# Mutating a helical minibinder against RNA polymerase subunit sigma-24

The target was RNA polymerase subunit sigma-24 from Sphingomonadales.

Target sequence: MSDSELSDGALCERSVAGDATAFASIMHRYKLPVFSFIRRYVGGNEDAHDLLQQVFIAAWQSLASYDVDRPLGRWLTAIALNKCRDHSRKAKVRRFFQLSWPIDAADIPDAAPTADQKMNADQDLVLLDRAIAQLPPALKEPLLLTVFEGLSHSEAGAELGISAKAVEGKTRRARQALELQINKWANNF

Starting binder: DDDDDDDDDFFNYLRQQYRPLFFDLLSALAKAIEKAEKKGDKKRVKRLSRIFSRISRVYSRLFPKR

This is the structural model for those sequences.
């Protein structure tokens, strides 16, 4: 049996002591949750893979200061949120200084695939992730932390520096925006 | 079969994370339809029911019954 059976706390203690195998176990345990958060935030696989590596590099560098009373997944999500915010700011600056951003219409499905049901569901997931990524950060962040990460409105509010009531309202508005987007592209089928 | 497990697990993980979103979307629509029915707003009921059906269709593609 491998390190995969150890608690997050045990893996963190061994990682701080320099055990790179224990940290590799943390990365393996959390790569799917962290990647999924990033992909929904930024809207692209290539950027999400790059950001995932940046998250774990930052986590490795900061692990000695990690508060073991804080759930490790939540700490990693906070790092991911910061990296995603930084990436979005840099993308805006790059877009302003580059006169065009390559957009290829062939990357956007114009009709549902005629093949496998699994392929149709994969297309739905791509469209859903893109719809979330297009939300303003003020709506996207409360949505991701509550609906997808499972934080309470109070917990998400603490992470975002806003009230639980503001989280509730912003999450409701985010769901309404997604409803409109899903209705729009579902109407084409 | 074992060779495809990581890709299937990843796809399934992403897909399952959408269950709470769809539950929230469909629940909110159902409540709005009920409220519109109590007010006798037939145009709103028809519009909301159409949206509910479209979102339900996406849900069924993501979570097919066995």
């Amino acid at each position: 049996m491998s390190d995969s059976e150890l608690s997050d706390g045990a893996l963190c203690e061994r990682s701080v002591a320099g055990d790179a195998t224990a940290f590799a176990s943390i990365m393996h345990r959390y790569k799917l949750p962290v990647f999924s958060f990033i992909r929904r935030y930024v809207g692209g696989n290539e950027d999400a893979h790059d950001l995932l590596q940046q998250v774990f590099i930052a986590a490795w560098q900061s692990l000695a200061s990690y508060d073991v009373d804080r759930p490790l997944g939540r700490w990693l999500t906070a790092i991911a949120l910061n990296k995603c915010r930084d990436h979005s700011r840099k993308a805006k600056v790059r877009r302003f200084f580059q006169l065009s951003w390559p957009i290829d219409a062939a990357d956007i499905p114009d009709a549902a695939p005629t093949a496998d049901q699994k392929m149709n569901a994969d297309q739905d997931l791509v469209l859903l992730d893109r719809a979330i990524a297009q939300l303003p950060p003020a709506l996207k962040e409360p949505l991701l932390l509550t609906v997808f990460e499972g934080l309470s409105h109070s917990e998400a509010g603490a992470e975002l520096g806003i009230s639980a009531k503001a989280v509730e309202g912003k999450t409701r508005r985010a769901r309404q925006a997604l409803e409109l987007q899903i209705n729009k592209w579902a109407n084409n089928f | 079969d074992d060779d495809d497990d990581d890709d299937d697990d990843f796809f399934n993980y992403l897909r399952q994370q959408y269950r709470p979103l769809f539950f929230d979307l469909l629940s909110a629509l159902a409540k709005a339809i009920e409220k519109a029915e109590k007010k006798g707003d037939k145009k709103r009921v028809k519009r909301l029911s159409r949206i509910f059906s479209r979102i339900s269709r996406v849900y069924s593609r993501l979570f097919p019954k066995r």

All structures and outcomes here were predicted rather than measured, so real binding may differ.

## Y13W and P20A

In the binder's first helix, Tyr13 rested on target Leu32 and Pro33, while Pro20 grazed target Val147. With Y13W and P20A, the mutant ranked far worse than the starting baseline.

The larger Trp13 also reached target Ser36, but binder Asp8 lost its salt bridge to target Lys118, and binder Ile51 left target Glu179 and Asn183. Either the bulkier ring or the removal of proline may have shifted the helices.

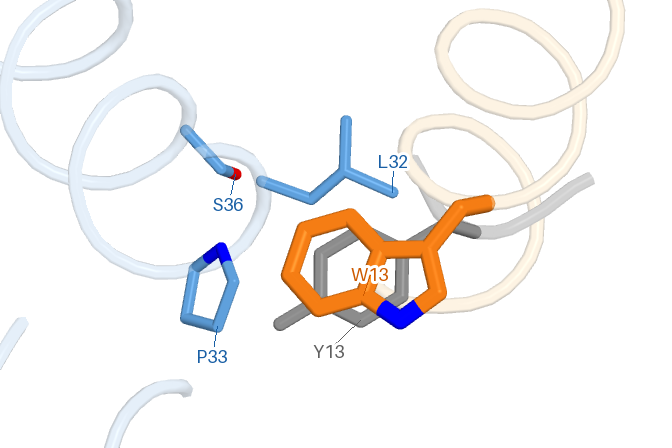
Y13W beside target Leu32, Pro33 and Ser36, with the old side chain gray, the new one orange and target residues blue. In every panel, a dashed line is a polar contact in that particular model; only those that persist from model to model count as bonds in the text.

## R15V and L62N

These mutations replaced Arg15, which lay against target Leu125, and second-helix Leu62, which covered target Ala121, Asp124 and Leu125. The mutant was far less likely to bind, by the model.

It could not be placed reliably. Shortening one side chain and making the other polar may have stripped the nonpolar cover from target Leu125.

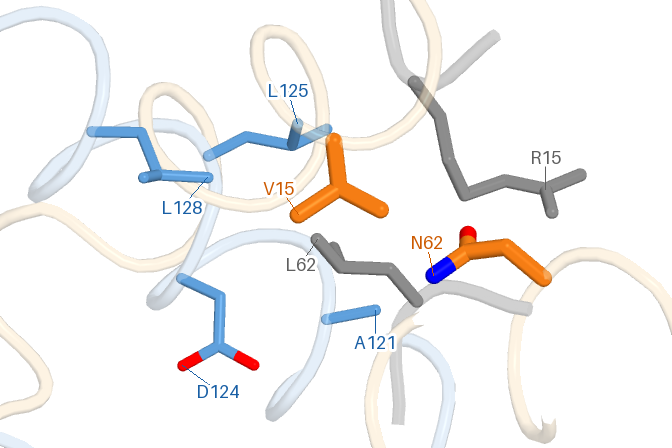
R15V and L62N, laid onto the baseline pose near target Ala121, Asp124 and Leu125.

## R54L, R57L and L62I

On the binder's second helix, Arg54 hydrogen-bonded to target Asn183 and Asn187, Arg57 brushed target Phe189, and Leu62 met target Ala121, Asp124 and Leu125. The triple mutant underperformed in silico.

Leu54 traded the hydrogen bonds for packing on target Asn183 and Ala186, Leu57 found no lasting partner, and Ile62 missed target Ala121. Binder Leu14 and Gln17 also lost their hydrogen bonds to target Arg40, suggesting that the disturbance spread across both helices.

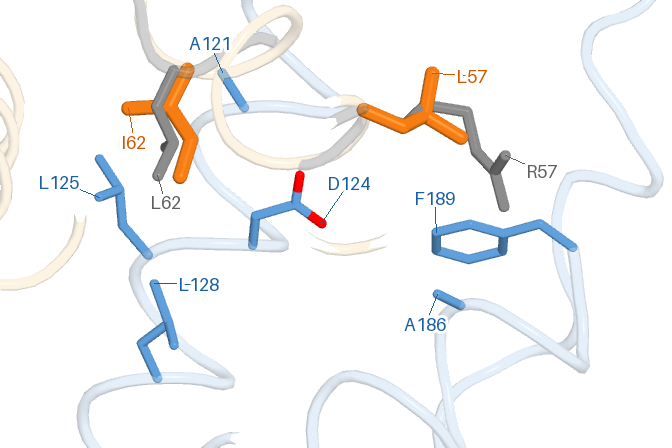
L62I and R57L with target Ala121, Asp124, Leu125 and Phe189.

## D9I, F11H and L25M

Along the binder's first helix, Asp9 had no steady partner, Phe11 touched target Asp122, and Leu25 lay against target Arg175 and Glu179. Mutating all three left the ranking about level, and the baseline stayed.

Ile9 and His11 made only glancing contacts, while the longer, flexible Met25 reached target Ile182. That gain may have been offset by losses, including binder Asp8's salt bridge.

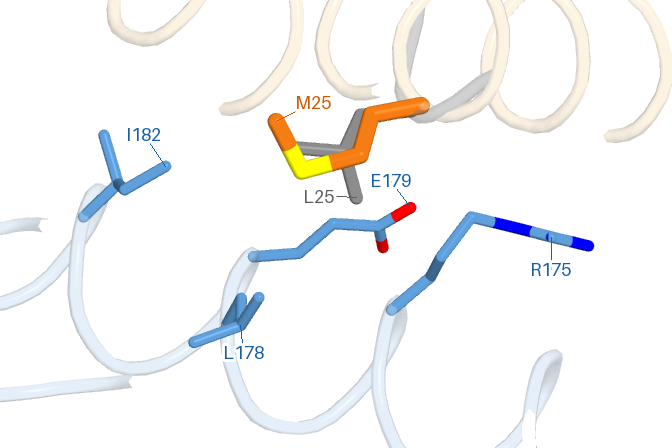
L25M among target Arg175, Leu178, Glu179 and Ile182.

## F10D, L25M and R54A

L25M returned alongside mutations of Phe10, which sat on target Leu32 and Phe35, and Arg54, which bonded to target Asn183 and Asn187. The modelled interface improved, and this mutant became the baseline.

Asp10 still touched target Leu32, and Ala54 touched target Asn183. Binder Met25 and Ile55 reached target Ile182, and binder Arg57 gained a hydrogen bond to target Asn187. The added hydrophobic packing may have helped, but the previous mutant had it too, so L25M alone could not be credited.

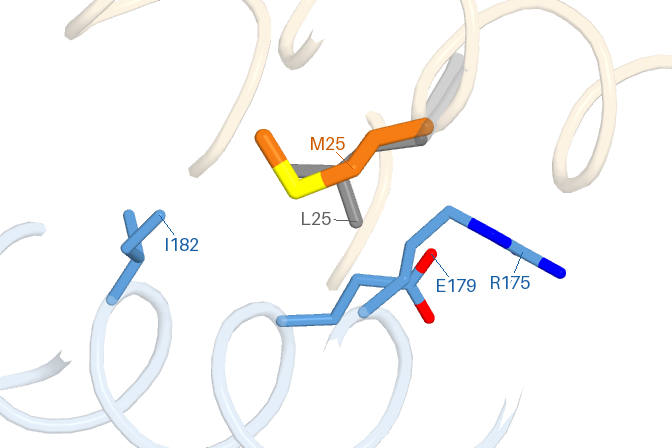
L25M beside target Arg175, Glu179 and Ile182.

## Q17I, L21M and A54M

Binder Gln17 hydrogen-bonded to target Ser36 and Arg40, Leu21 nestled against target Val147, Phe148 and Leu178, and Ala54 met target Asn183. Replacing them was predicted to weaken binding sharply.

Ile17 lost those hydrogen bonds, and Met21 no longer reached target Leu178. Met54 added target Ala186, but binder Arg57 lost its bond to target Asn187. The extra nonpolar bulk apparently did not make up for a poorer fit.

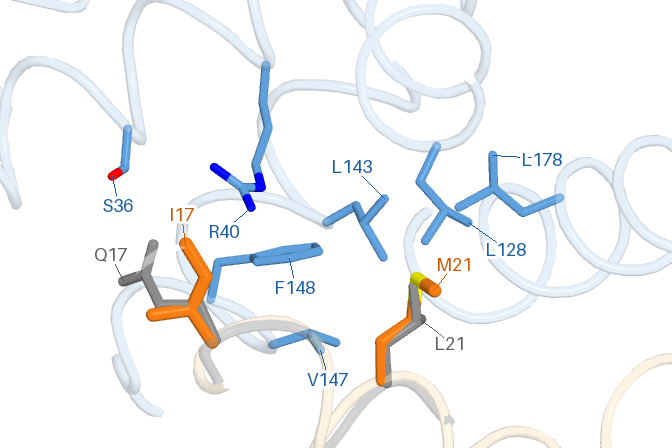
Q17I and L21M with target Ser36, Arg40, Phe148 and Leu178.

## Y18Q and R61H

Binder Tyr18 set its ring among target Leu125, Leu128, Ile132 and Phe148 and hydrogen-bonded to target Arg40 and Asp129. Binder Arg61 formed a salt bridge with target Asp124. Y18Q with R61H ranked far worse.

No dependable binding pose emerged. Glutamine can form hydrogen bonds but cannot fill a hydrophobic pocket as a ring does, and the short, mostly neutral histidine may have compounded the loss.

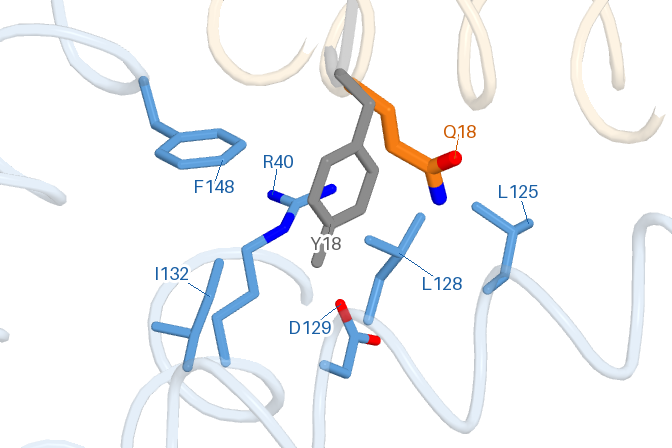
Y18Q, laid onto the baseline pose among target Arg40, Leu128, Asp129 and Phe148.

## F11R and V58N

In the baseline, Phe11 covered target Ala121, Asp122 and Leu125, and second-helix Val58 contacted target Asp124, Ile182 and Trp185. The double mutant underperformed heavily in silico.

The model found no convincing placement. Both mutations put polar groups against partly nonpolar surfaces, where shedding water was probably costly.

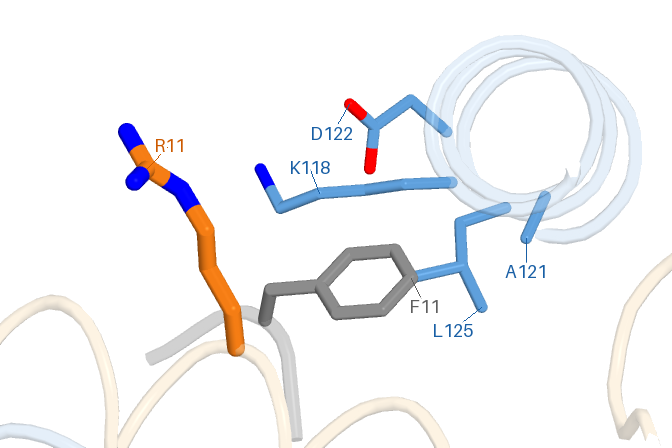
F11R, superimposed on the baseline pose near target Ala121, Asp122 and Leu125.

## L14V, Q17L and R57T

Binder Leu14 and Gln17 both engaged target Ser36 and Arg40, while Arg57 bonded to target Asn187. The three mutations left predicted binding essentially unchanged and were not kept.

Val14 made only faint contacts, Leu17 retained target Phe148, and Thr57 had no stable partner. Even binder Tyr18 let go of target Arg40, suggesting that hydrogen bonds in this region were dispensable here.

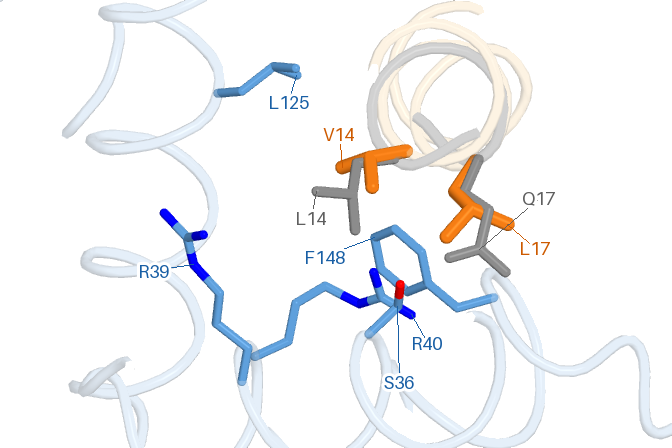
Q17L and L14V near target Ser36, Arg40 and Phe148.

## R50S and R61N

Of these two second-helix arginines, Arg50 skimmed target Asn183 and Asn187, and Arg61 paired with target Asp124. On their replacement, the modelled interface deteriorated.

Ser50 remained marginal, while Asn61 exchanged the salt bridge for a hydrogen bond. Losing the positive charge opposite target Asp124 was the likelier cause.

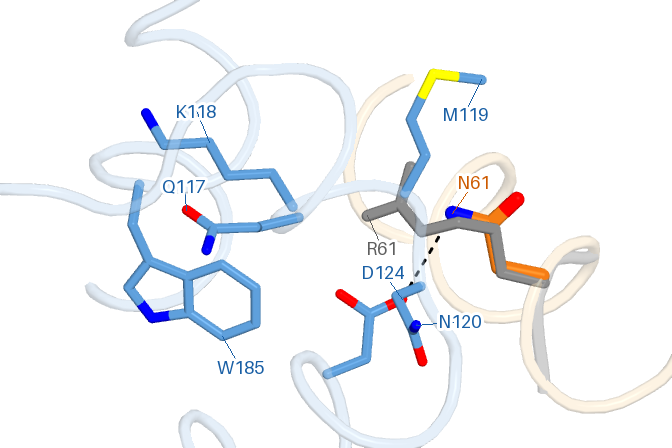
R61N with target Asp124, Trp185 and nearby residues.

## Y18E, L21W and A54Q

Binder Tyr18 filled its pocket beside target Asp129, Leu21 met target Val147, Phe148 and Leu178, and Ala54 touched target Asn183. The model judged this mutant much less likely to bind.

Its position on the target was uncertain. Glu18 would bring a negative charge into a largely hydrophobic site next to an aspartate, and Trp21 may have been too bulky.

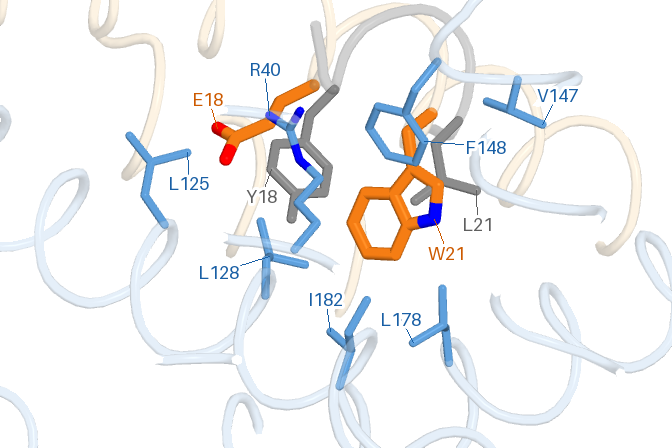
Y18E and L21W, laid onto the baseline pose near target Arg40, Leu128, Phe148 and Leu178.

## F11H and I55V

Binder Phe11 lay across target Ala121, Asp122 and Leu125, and second-helix Ile55 touched target Glu179 and Ile182. With F11H and I55V, the design outperformed the baseline in silico and replaced it.

His11 only brushed target Asp122 and Leu125, while the smaller Val55 kept target Ile182 alone. These reduced contacts did not explain the gain.

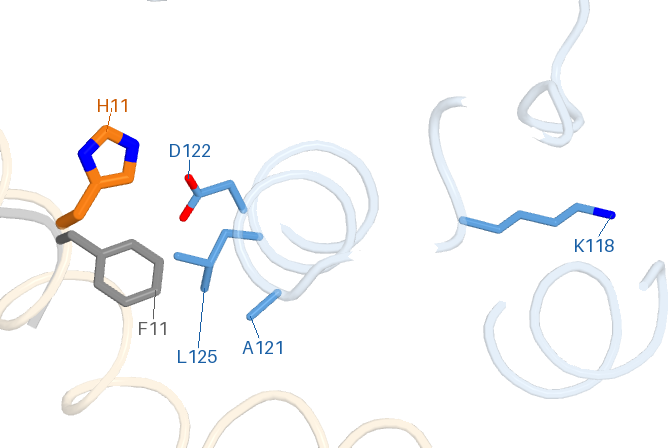
F11H beside target Lys118, Ala121, Asp122 and Leu125.

## D24A and V58R

First-helix Asp24 lightly touched target Val147 and Arg175, and binder Val58 sat against target Asp124 and Ile182. The two mutations were predicted to weaken binding.

Ala24 stayed peripheral. Arg58 gained a salt bridge to target Asp124 and contact with target Trp185 but left target Ile182, suggesting that compact hydrophobic packing was worth more than another charge pair.

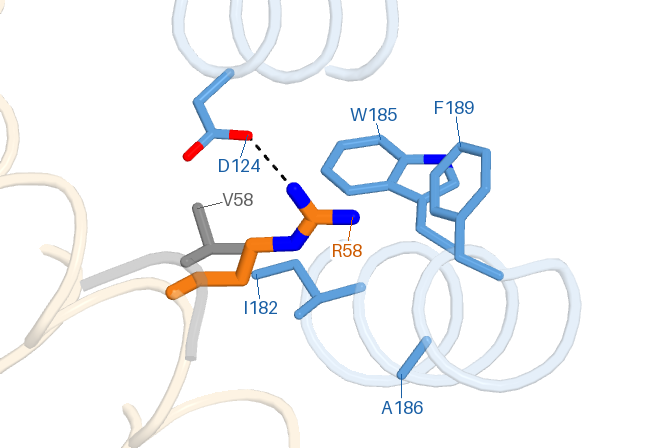
V58R near target Asp124, Ile182 and Trp185.

## F23E and D24Q

Binder Phe23 had no persistent target contact, and Asp24 grazed target Val147 and Arg175. The mutant ranked alongside the baseline and was set aside.

Glu23 also went unpartnered, while Gln24 hydrogen-bonded to target Arg175. Such a bond at the rim probably added little because water competes for it.

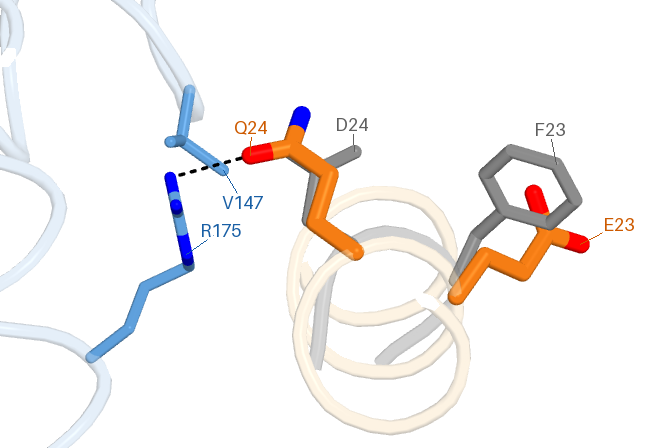
D24Q and F23E with target Val147 and Arg175.

## L14Y and Y18R

Binder Leu14 touched target Ser36 and bonded through its backbone to target Arg40, which also bordered binder Tyr18's pocket. This pair of mutations ranked far worse.

No reliable complex was predicted. Arginine might have paired with target Asp129, but it would lack the ring and sit near the like-charged target Arg40. Crowding by Tyr14 may also have contributed.

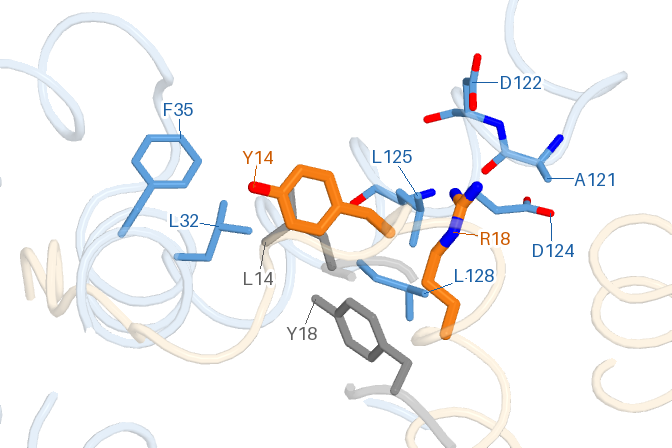
Y18R and L14Y, superimposed on the baseline pose with target Leu32, Phe35, Leu125 and Leu128.

## L14G, D24Q and K65A

Binder Leu14 leaned on target Ser36, Asp24 skirted target Arg175, and loop residue Lys65 had no steady contact. The modelled interface was about as good after mutation, and the baseline stood.

Gly14 preserved the backbone hydrogen bond to target Arg40, and Gln24 again bonded to target Arg175. The leucine side chain therefore seemed to matter little.

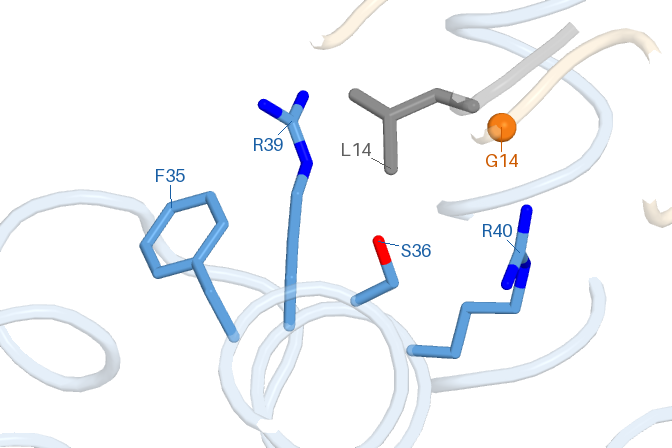
L14G beside target Phe35, Ser36, Arg39 and Arg40.

## D6E, R50K and S60N

Binder Asp6 and Ser60 lacked steady partners, and Arg50 only brushed target Asn183 and Asn187. The mutant performed much like the baseline in silico and was not adopted.

Contacts were unchanged, as might be expected of conservative mutations outside the core of the interface.

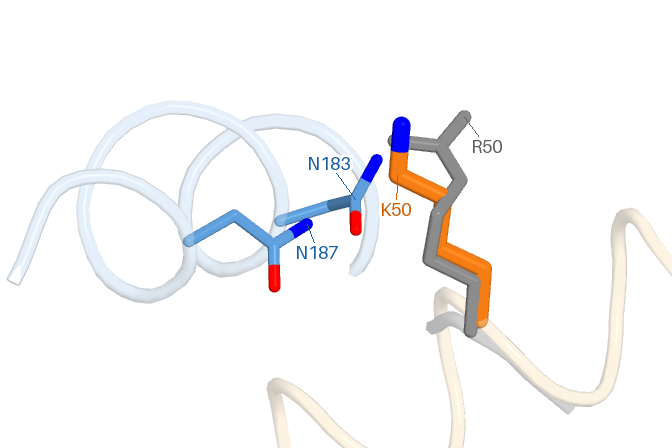
R50K near target Asn183 and Asn187.

## Y13L, Q17I and L29N

On the binder's first helix, Tyr13 covered target Leu32 and Pro33, Gln17 bonded to target Ser36 and Arg40, and Leu29 met target Glu179. The modelled interface deteriorated greatly.

Leu13 lost target Pro33, Ile17 packed without hydrogen bonds, and Asn29 scarcely reached target Glu179. Binder Asp10 and Leu14 also lost contacts. Since leucine had been tolerated at binder position 17, any harm from isoleucine may have reflected its branching near the backbone more than the missing bonds.

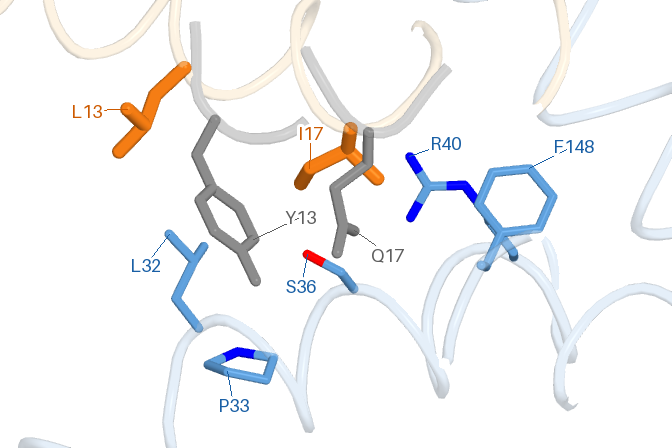
Q17I and Y13L with target Leu32, Pro33, Ser36 and Arg40.

## The resulting design and what the predictions favored

The best design carried F10D, F11H, L25M, R54A and I55V. It ranked far better than the start, with a confidently predicted interface.

Final binder: DDDDDDDDDDHNYLRQQYRPLFFDMLSALAKAIEKAEKKGDKKRVKRLSRIFSAVSRVYSRLFPKR

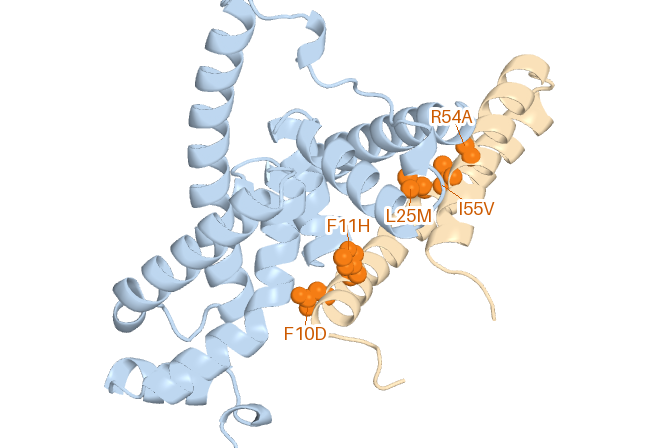
The final complex, with the target pale blue, the binder pale orange and the mutated side chains as orange spheres.

The predictions favored tyrosine at binder position 18, with its ring among target Leu125, Leu128, Ile132 and Phe148 and a hydrogen bond to target Asp129. Every mutant replacing it fared far worse, although each carried other mutations too.

Around it, they favored nonpolar binder residues: Leu21 against target Val147 and Leu178; Phe22, Met25, Val55 and Val58 around target Ile182; and Leu62 against target Ala121 and Leu125. The best design also kept Tyr13 on target Pro33, a small Ala54 beside target Asn183, and a positive Arg61 opposite target Asp124. Binder positions 14, 23 and 24 appeared more forgiving.

Judging from combined mutations, the changes to avoid in the binder were polar or charged residues at 58, asparagine at 62, isoleucine at 17, and loss of the ring at 18 or the charge at 61.